Antibody Fv variants against tellurite resistance protein TerB

The target was tellurite resistance protein TerB from Rhodobacterales, possibly a single domain of it. The site was a mostly helical surface with a mix of charged, polar and hydrophobic side chains.

Target sequence: MNMAARKQGGAAVGQLSDQPRLEACIVLYFRMWCDGPDSQEAVWNDLSMGLGQAHGRATLKTLEQLFAICTEHRRRPLMRHAVGCSCLGADEACFANFVATATEGDREDALLIATLLVRADIAPLITSLASDLGLALKTMLMRGQPMPRAQAPAHATLH

Starting Fv: VH: QVQLVQSGAEVKKPGASVKVSCKASGMLIKFSDYNWVRQAPRQGLEWMGMIDALDGKTRYAQKFKDRVTMTRDTSTSTVYMELSSLRSEDTAVYYCARSNLYEGGGMLNYWGQGTLVTVSS VL: DIVMTQTPLSLSVTPGQPASISCRSSESLLNSNGYTLLYWYLHKPGQPPQLLIYLASLRASGVPDRFSGSGSGTDFTLKISRVEAEDVGVYYCMQSLNGRRTFGGGTKVEIK

Structure prediction before any mutation:
């Protein structure tokens, strides 16, 4: 994360450990997915272990598409913190709240949040993807899956 | 961003086989579905099949299922399409196309540059 | 397999005028999740096909808003509100129901 990003959507708004489990899980998987190949493999391992091969693969497809659409079609770049960072960024909080809202079945509220994130014509699609992802992650958490493991960086995370 | 670079043009005799490669960059290959689409001269686009790069499972169009084999090598980020028992009507430009992993087979949103395969006596 | 029928086979359009292309499928493209698995592509000479519209009505990233898709069930339409020289090429609809794909026969669009 660069210094300009902290001033805008990357501004710290809380601690990840203080978030509801679903929201924290969403933020951690988003960071891991965007971090690189080893972290992406860890996301797959978690999904396949927590959901089994078939459901895990379907959820991976949903996760990849949601994250790709949100990076390609966003009104502005979504700023994220490093995988090992304990802070929660403003953009990360908004995205996690969007997914959680979609998961809770409040589609109209989720759609409104989605229109703030992406073009209005894509909002229904990402809302459906978010609901599917959130329900799968909620299932994993209810089955006792540990929170995603963030690998701490060699130096302290900037906050 | 995502780039798909295919192997070069091929000239083959009837009865031979051709293996076209498609190298992906910008994302790990194993998290995408890869499709092969061809266009013969004066013809439309024709879907040949796909491979799920994660587990290597394939789905072939009925027309090609006895002659096509699709494989992948995740270590080199490359997918392959091999078409055997070539005939002159197999002369075409062959495209690889990467789909998002969206349920239902998804859109073909990233395309290779195409590979001309010419089958002639 | 699902048959995709496009009409017309070709269009000659005065620059700045609208164009409309129809695509009909042999069966409904609505999947069990409520998505209509219909896509539009433009294939320009010397280039690979380019995605224009996905899920019947959604414009792909970077596609100008003069392109719009509509329709449901078995009948679909691609509209270009003002045809420009760069829009020349062959337009294809495609379906992706049940993980298999079928293209329509194509519609050639020319400027005249």

All structures and changes in binding were computed by a model that assessed predicted interfaces, and none was measured. Numbering runs sequentially along each chain rather than following an antibody scheme. Binder residues carry VH or VL, and residues without a prefix belong to the target.

The first variant made the edit VH Leu54Phe in CDR-H2. The starting design could not be placed reliably on the target, so the leucine's contacts were unknown. The variant ranked far better and became the best design so far. The phenylalanine lay against Trp44 and Arg57, and its flat ring probably suited the indole and guanidinium groups better than a branched side chain did.

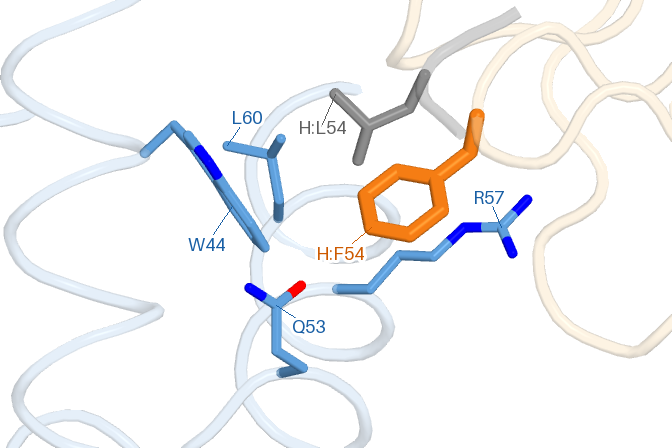
VH Leu54Phe near Trp44 and Arg57, with the old side chain in gray, the new one in orange and target residues in blue. In every panel, a dashed line is a polar contact in that particular model; a bond that most other predictions lack is treated as absent in the text.

VH Lys30Ile replaced a CDR-H1 lysine that formed a salt bridge with Glu41. It was predicted to impair binding severely and was dropped. The model no longer settled on a pose. Isoleucine cannot pair with a carboxylate, so the loss of the salt bridge was the likely cause.

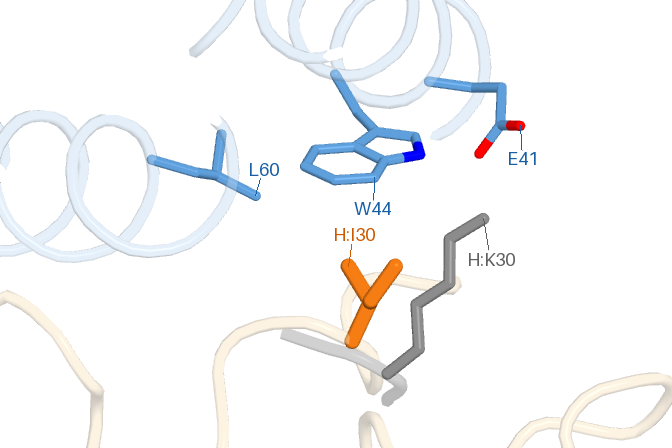
VH Lys30Ile laid onto the earlier design's pose, with Glu41, Trp44 and Leu60.

The next variant combined VH Met27Tyr and VH Leu28Ala in CDR-H1. The methionine had rested against Trp33 and Glu64, and the leucine against Pro37 and Glu41. The pair ranked worse and was not kept. The tyrosine only grazed Trp33, Pro37 and Gln40, while the alanine retained Pro37 and made a backbone hydrogen bond to Gln40. Further off, VH Tyr102 lost Thr62 and Leu129. Looser packing may have been responsible, but neither edit could be singled out.

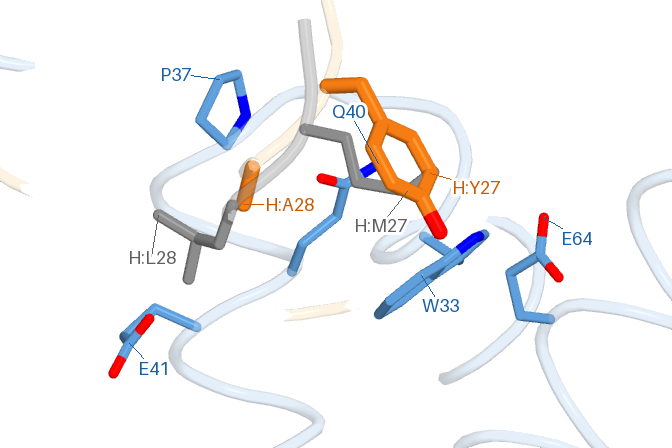
VH Met27Tyr and VH Leu28Ala with Trp33, Pro37, Gln40, Glu41 and Glu64.

VH Leu28Trp and VH Lys30Asn changed that same leucine together with the lysine paired to Glu41. This variant was predicted to weaken binding and was set aside. The tryptophan spread across Pro37, Gln40, Glu41 and Trp44, but the asparagine found no lasting partner. The broader packing apparently did not make up for the missing salt bridge.

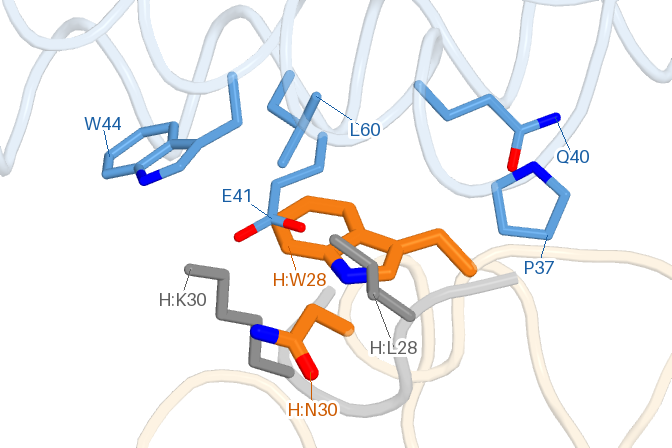
VH Leu28Trp and VH Lys30Asn with Pro37, Gln40, Glu41 and Trp44.

Another variant paired the reversion VH Phe54Leu with VH Tyr102Leu in CDR-H3. The phenylalanine had touched Trp44 and Arg57, and the tyrosine Thr62, Gln65 and Leu129. It ranked worse, so both rings stayed. VH Leu54 still reached Trp44 and Arg57, whereas VH Leu102 held only Gln65, through packing and a backbone hydrogen bond. Losing aromatic surface at either position could have accounted for the result.

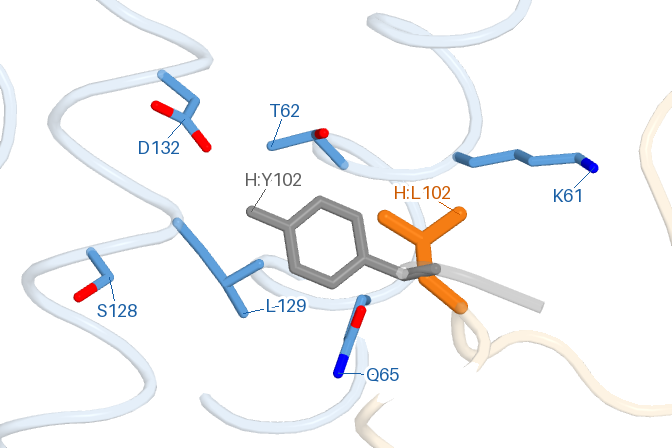
VH Tyr102Leu with Thr62, Gln65 and Leu129.

VH Leu28Ala was then tried with VH Leu101Glu in CDR-H3. The first leucine lay against Pro37 and Glu41, and the second had no consistent contact. The combination was predicted to improve binding, and both edits were carried forward. The alanine just brushed Pro37, Gln40 and Glu41, and the glutamate lightly touched Lys61. VH Phe31 gained packing with Glu41, as did VH Asn100 with Gln65. An acid near Lys61 may have been more useful than an unengaged hydrophobic group, although the two edits were not separated.

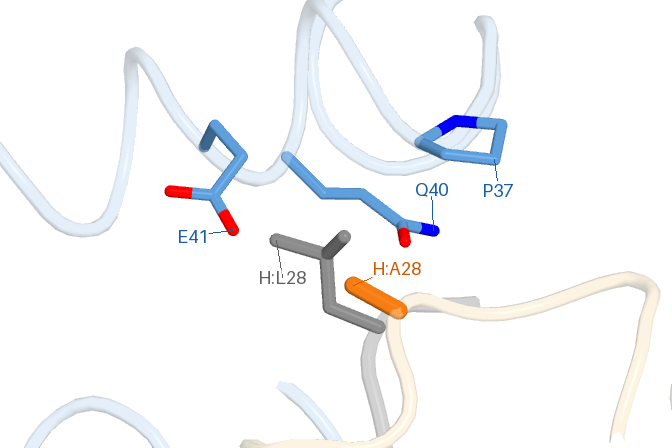
VH Leu28Ala with Pro37, Gln40 and Glu41.

VH Phe31Val shrank a CDR-H1 residue that touched Trp33, Gln40, Glu41, Trp44 and Leu60. Predicted to be advantageous, it joined the best design so far. The valine sat against Leu60, Lys61 and Glu64. Its neighbor VH Lys30 gained packing with Trp44 and a backbone hydrogen bond to Arg57, while VH Met27 lost Glu64. The smaller side chain probably let the loop settle differently against the helices.

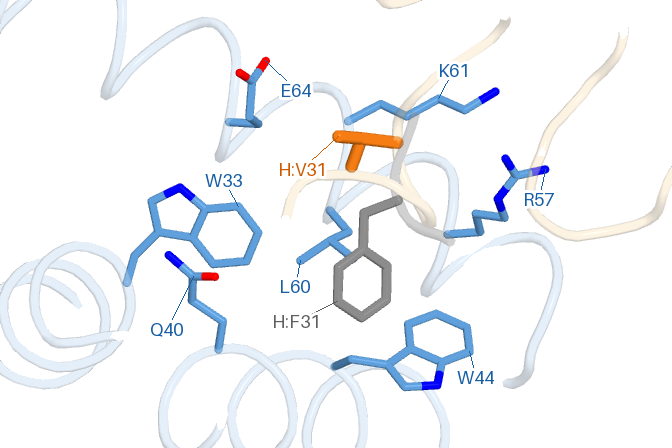
VH Phe31Val with Trp33, Trp44, Leu60, Lys61 and Glu64.

VH Met27Tyr was next made alone, at a point when the methionine only skimmed Gln40. The variant ranked worse and was discarded. The tyrosine made only glancing contact with Pro37 and Gln40. Elsewhere, VH Val31 traded Lys61 for Trp33, and VH Asp33 gained a salt bridge with Lys61. These mixed changes gave no clear explanation.

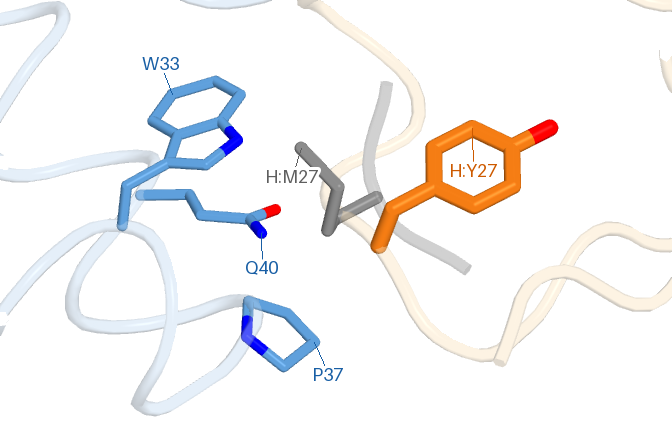
VH Met27Tyr with Trp33, Pro37 and Gln40.

VH Glu101Asp and VH Met107Asn altered two CDR-H3 residues in light contact with Lys61 and Gln65, respectively. Together they were predicted to be damaging, and neither was kept. The aspartate still grazed Lys61, but the asparagine had no stable contact, and VH Lys30 lost its hold on Trp44 and Arg57. The shorter side chains may have acted indirectly, by changing how the neighboring loop was seated.

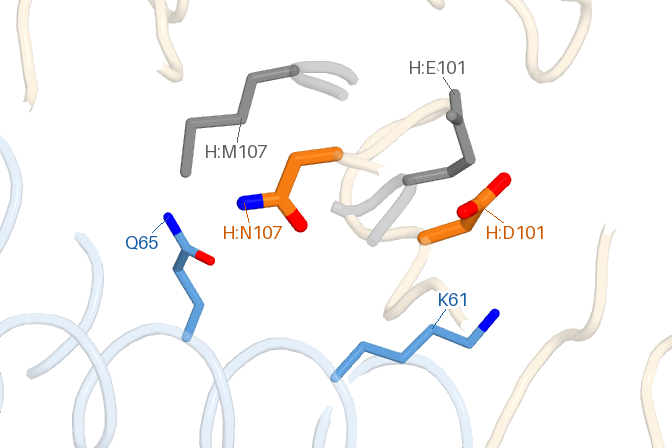
VH Glu101Asp and VH Met107Asn with Lys61 and Gln65.

VH Tyr102Asn removed a ring that lay on Gln65 and Leu129. The edit was predicted to be tolerated, with essentially no change in rank, and the tyrosine was retained. The asparagine hydrogen-bonded to Gln65, perhaps offsetting the lost packing. Since a ring was dispensable here, the earlier double-leucine variant may have suffered mainly at VH position 54.

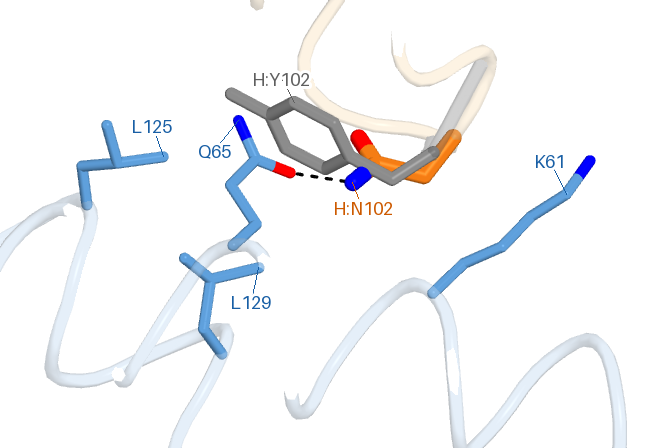
VH Tyr102Asn with Gln65 and Leu129.

VH Asn100Gln lengthened a CDR-H3 residue that lay against Lys61 and hydrogen-bonded to both the Lys61 backbone and Glu64. The model predicted weaker binding, so the asparagine stayed. Glutamine kept a bond to Glu64 and added contacts with Gln65, but gave up Lys61. VH Lys30 and VH Val31 also lost some packing. The extra methylene likely put the amide out of register with the target backbone.

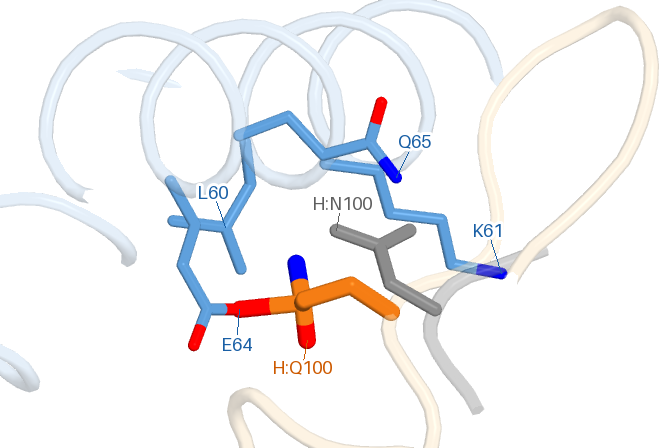
VH Asn100Gln with Lys61, Glu64 and Gln65.

At the base of CDR-H3, VH Arg98Pro replaced an arginine that formed a salt bridge with Glu64. The variant ranked about the same and was not adopted. Proline made no persistent contact, VH Val31 lost Lys61, and VL Arg59 lost a backbone hydrogen bond to Arg119. The contacts did not explain why these losses cost so little.

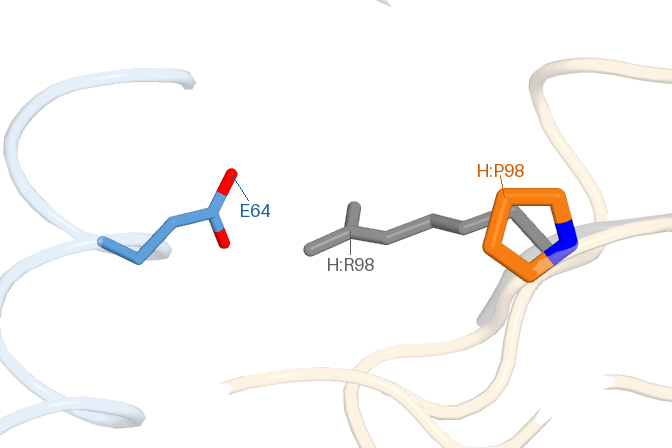
VH Arg98Pro with Glu64.

VH Asn100Asp was combined with VL Arg59Ser in CDR-L2. The asparagine had bonded to Lys61 and Glu64, while the arginine had packed against Arg119 and made a backbone hydrogen bond to it despite their like charges. This variant ranked far worse and was dropped. No reliable pose emerged. An aspartate would lose the amide's hydrogen-bond donor and could repel Glu64, though the VL edit may also have contributed.

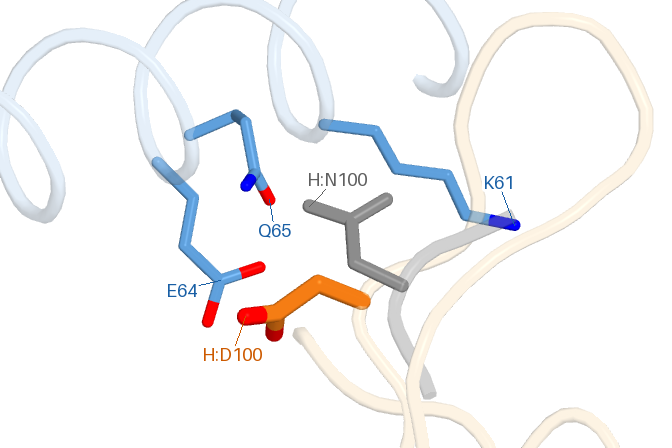
VH Asn100Asp with Lys61, Glu64 and Gln65.

VH Glu101Tyr and VL Leu55Asn changed the glutamate beside Lys61 and a CDR-L2 leucine resting on Leu125. The pair was predicted to impair binding greatly and was not kept. The Fv could not be positioned with confidence. Swapping an acid for a bulky ring near Lys61, placing a polar group against Leu125, or both could have been the cause.

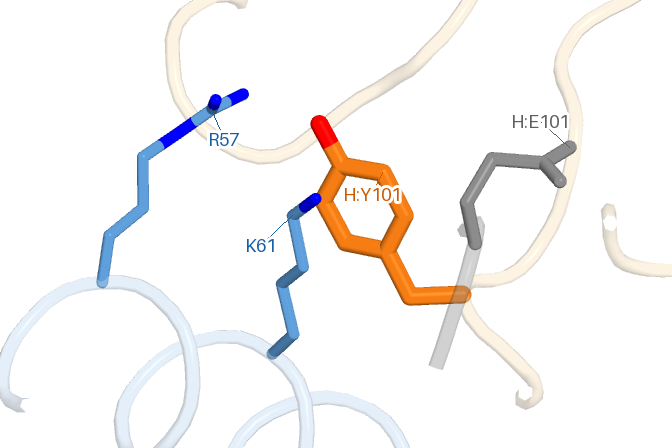
VH Glu101Tyr laid onto the earlier design's pose, with Arg57 and Lys61.

The best design overall carried VH Leu28Ala, VH Phe31Val, VH Leu54Phe and VH Leu101Glu, with VL unchanged. It ranked far better than the start and had a confidently predicted interface.

Final Fv: VH: QVQLVQSGAEVKKPGASVKVSCKASGMAIKVSDYNWVRQAPRQGLEWMGMIDAFDGKTRYAQKFKDRVTMTRDTSTSTVYMELSSLRSEDTAVYYCARSNEYEGGGMLNYWGQGTLVTVSS VL: DIVMTQTPLSLSVTPGQPASISCRSSESLLNSNGYTLLYWYLHKPGQPPQLLIYLASLRASGVPDRFSGSGSGTDFTLKISRVEAEDVGVYYCMQSLNGRRTFGGGTKVEIK

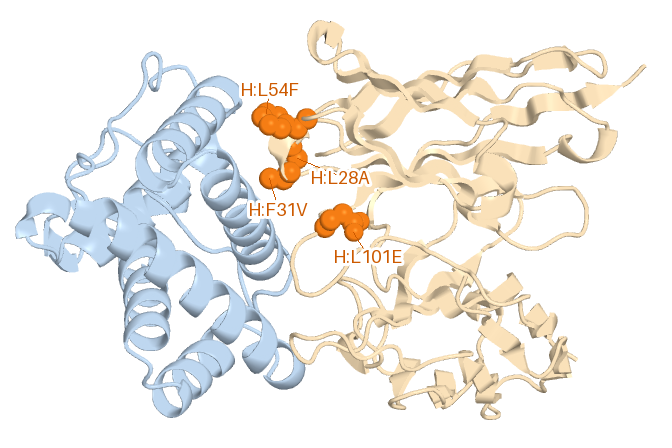
The final complex, with the target in pale blue, the binder in pale orange and side chains that differ from the start as orange spheres.

Against this target, the predictions favored an aromatic ring at VH 54 beside Arg57, which also paired with VH Asp52. They also favored a lysine at VH 30 for Glu41, a compact hydrophobic residue at VH 31 against Leu60, and an asparagine at VH 100 linking Glu64 and the Lys61 backbone. Alanine at VH 28 and glutamate at VH 101 were favored as a pair. In the modelled interface, VL Tyr35, VL Tyr54 and VL Leu55 covered Leu125, suggesting that this patch should stay hydrophobic. VH 98 and VH 102 each tolerated a very different side chain.

The predictions disfavored removing the charge at VH 30, placing tyrosine at VH 27 and lengthening VH 100. On the evidence of paired edits only, they also argued against an acid at VH 100, replacing the glutamate at VH 101, and a polar residue at VL 55.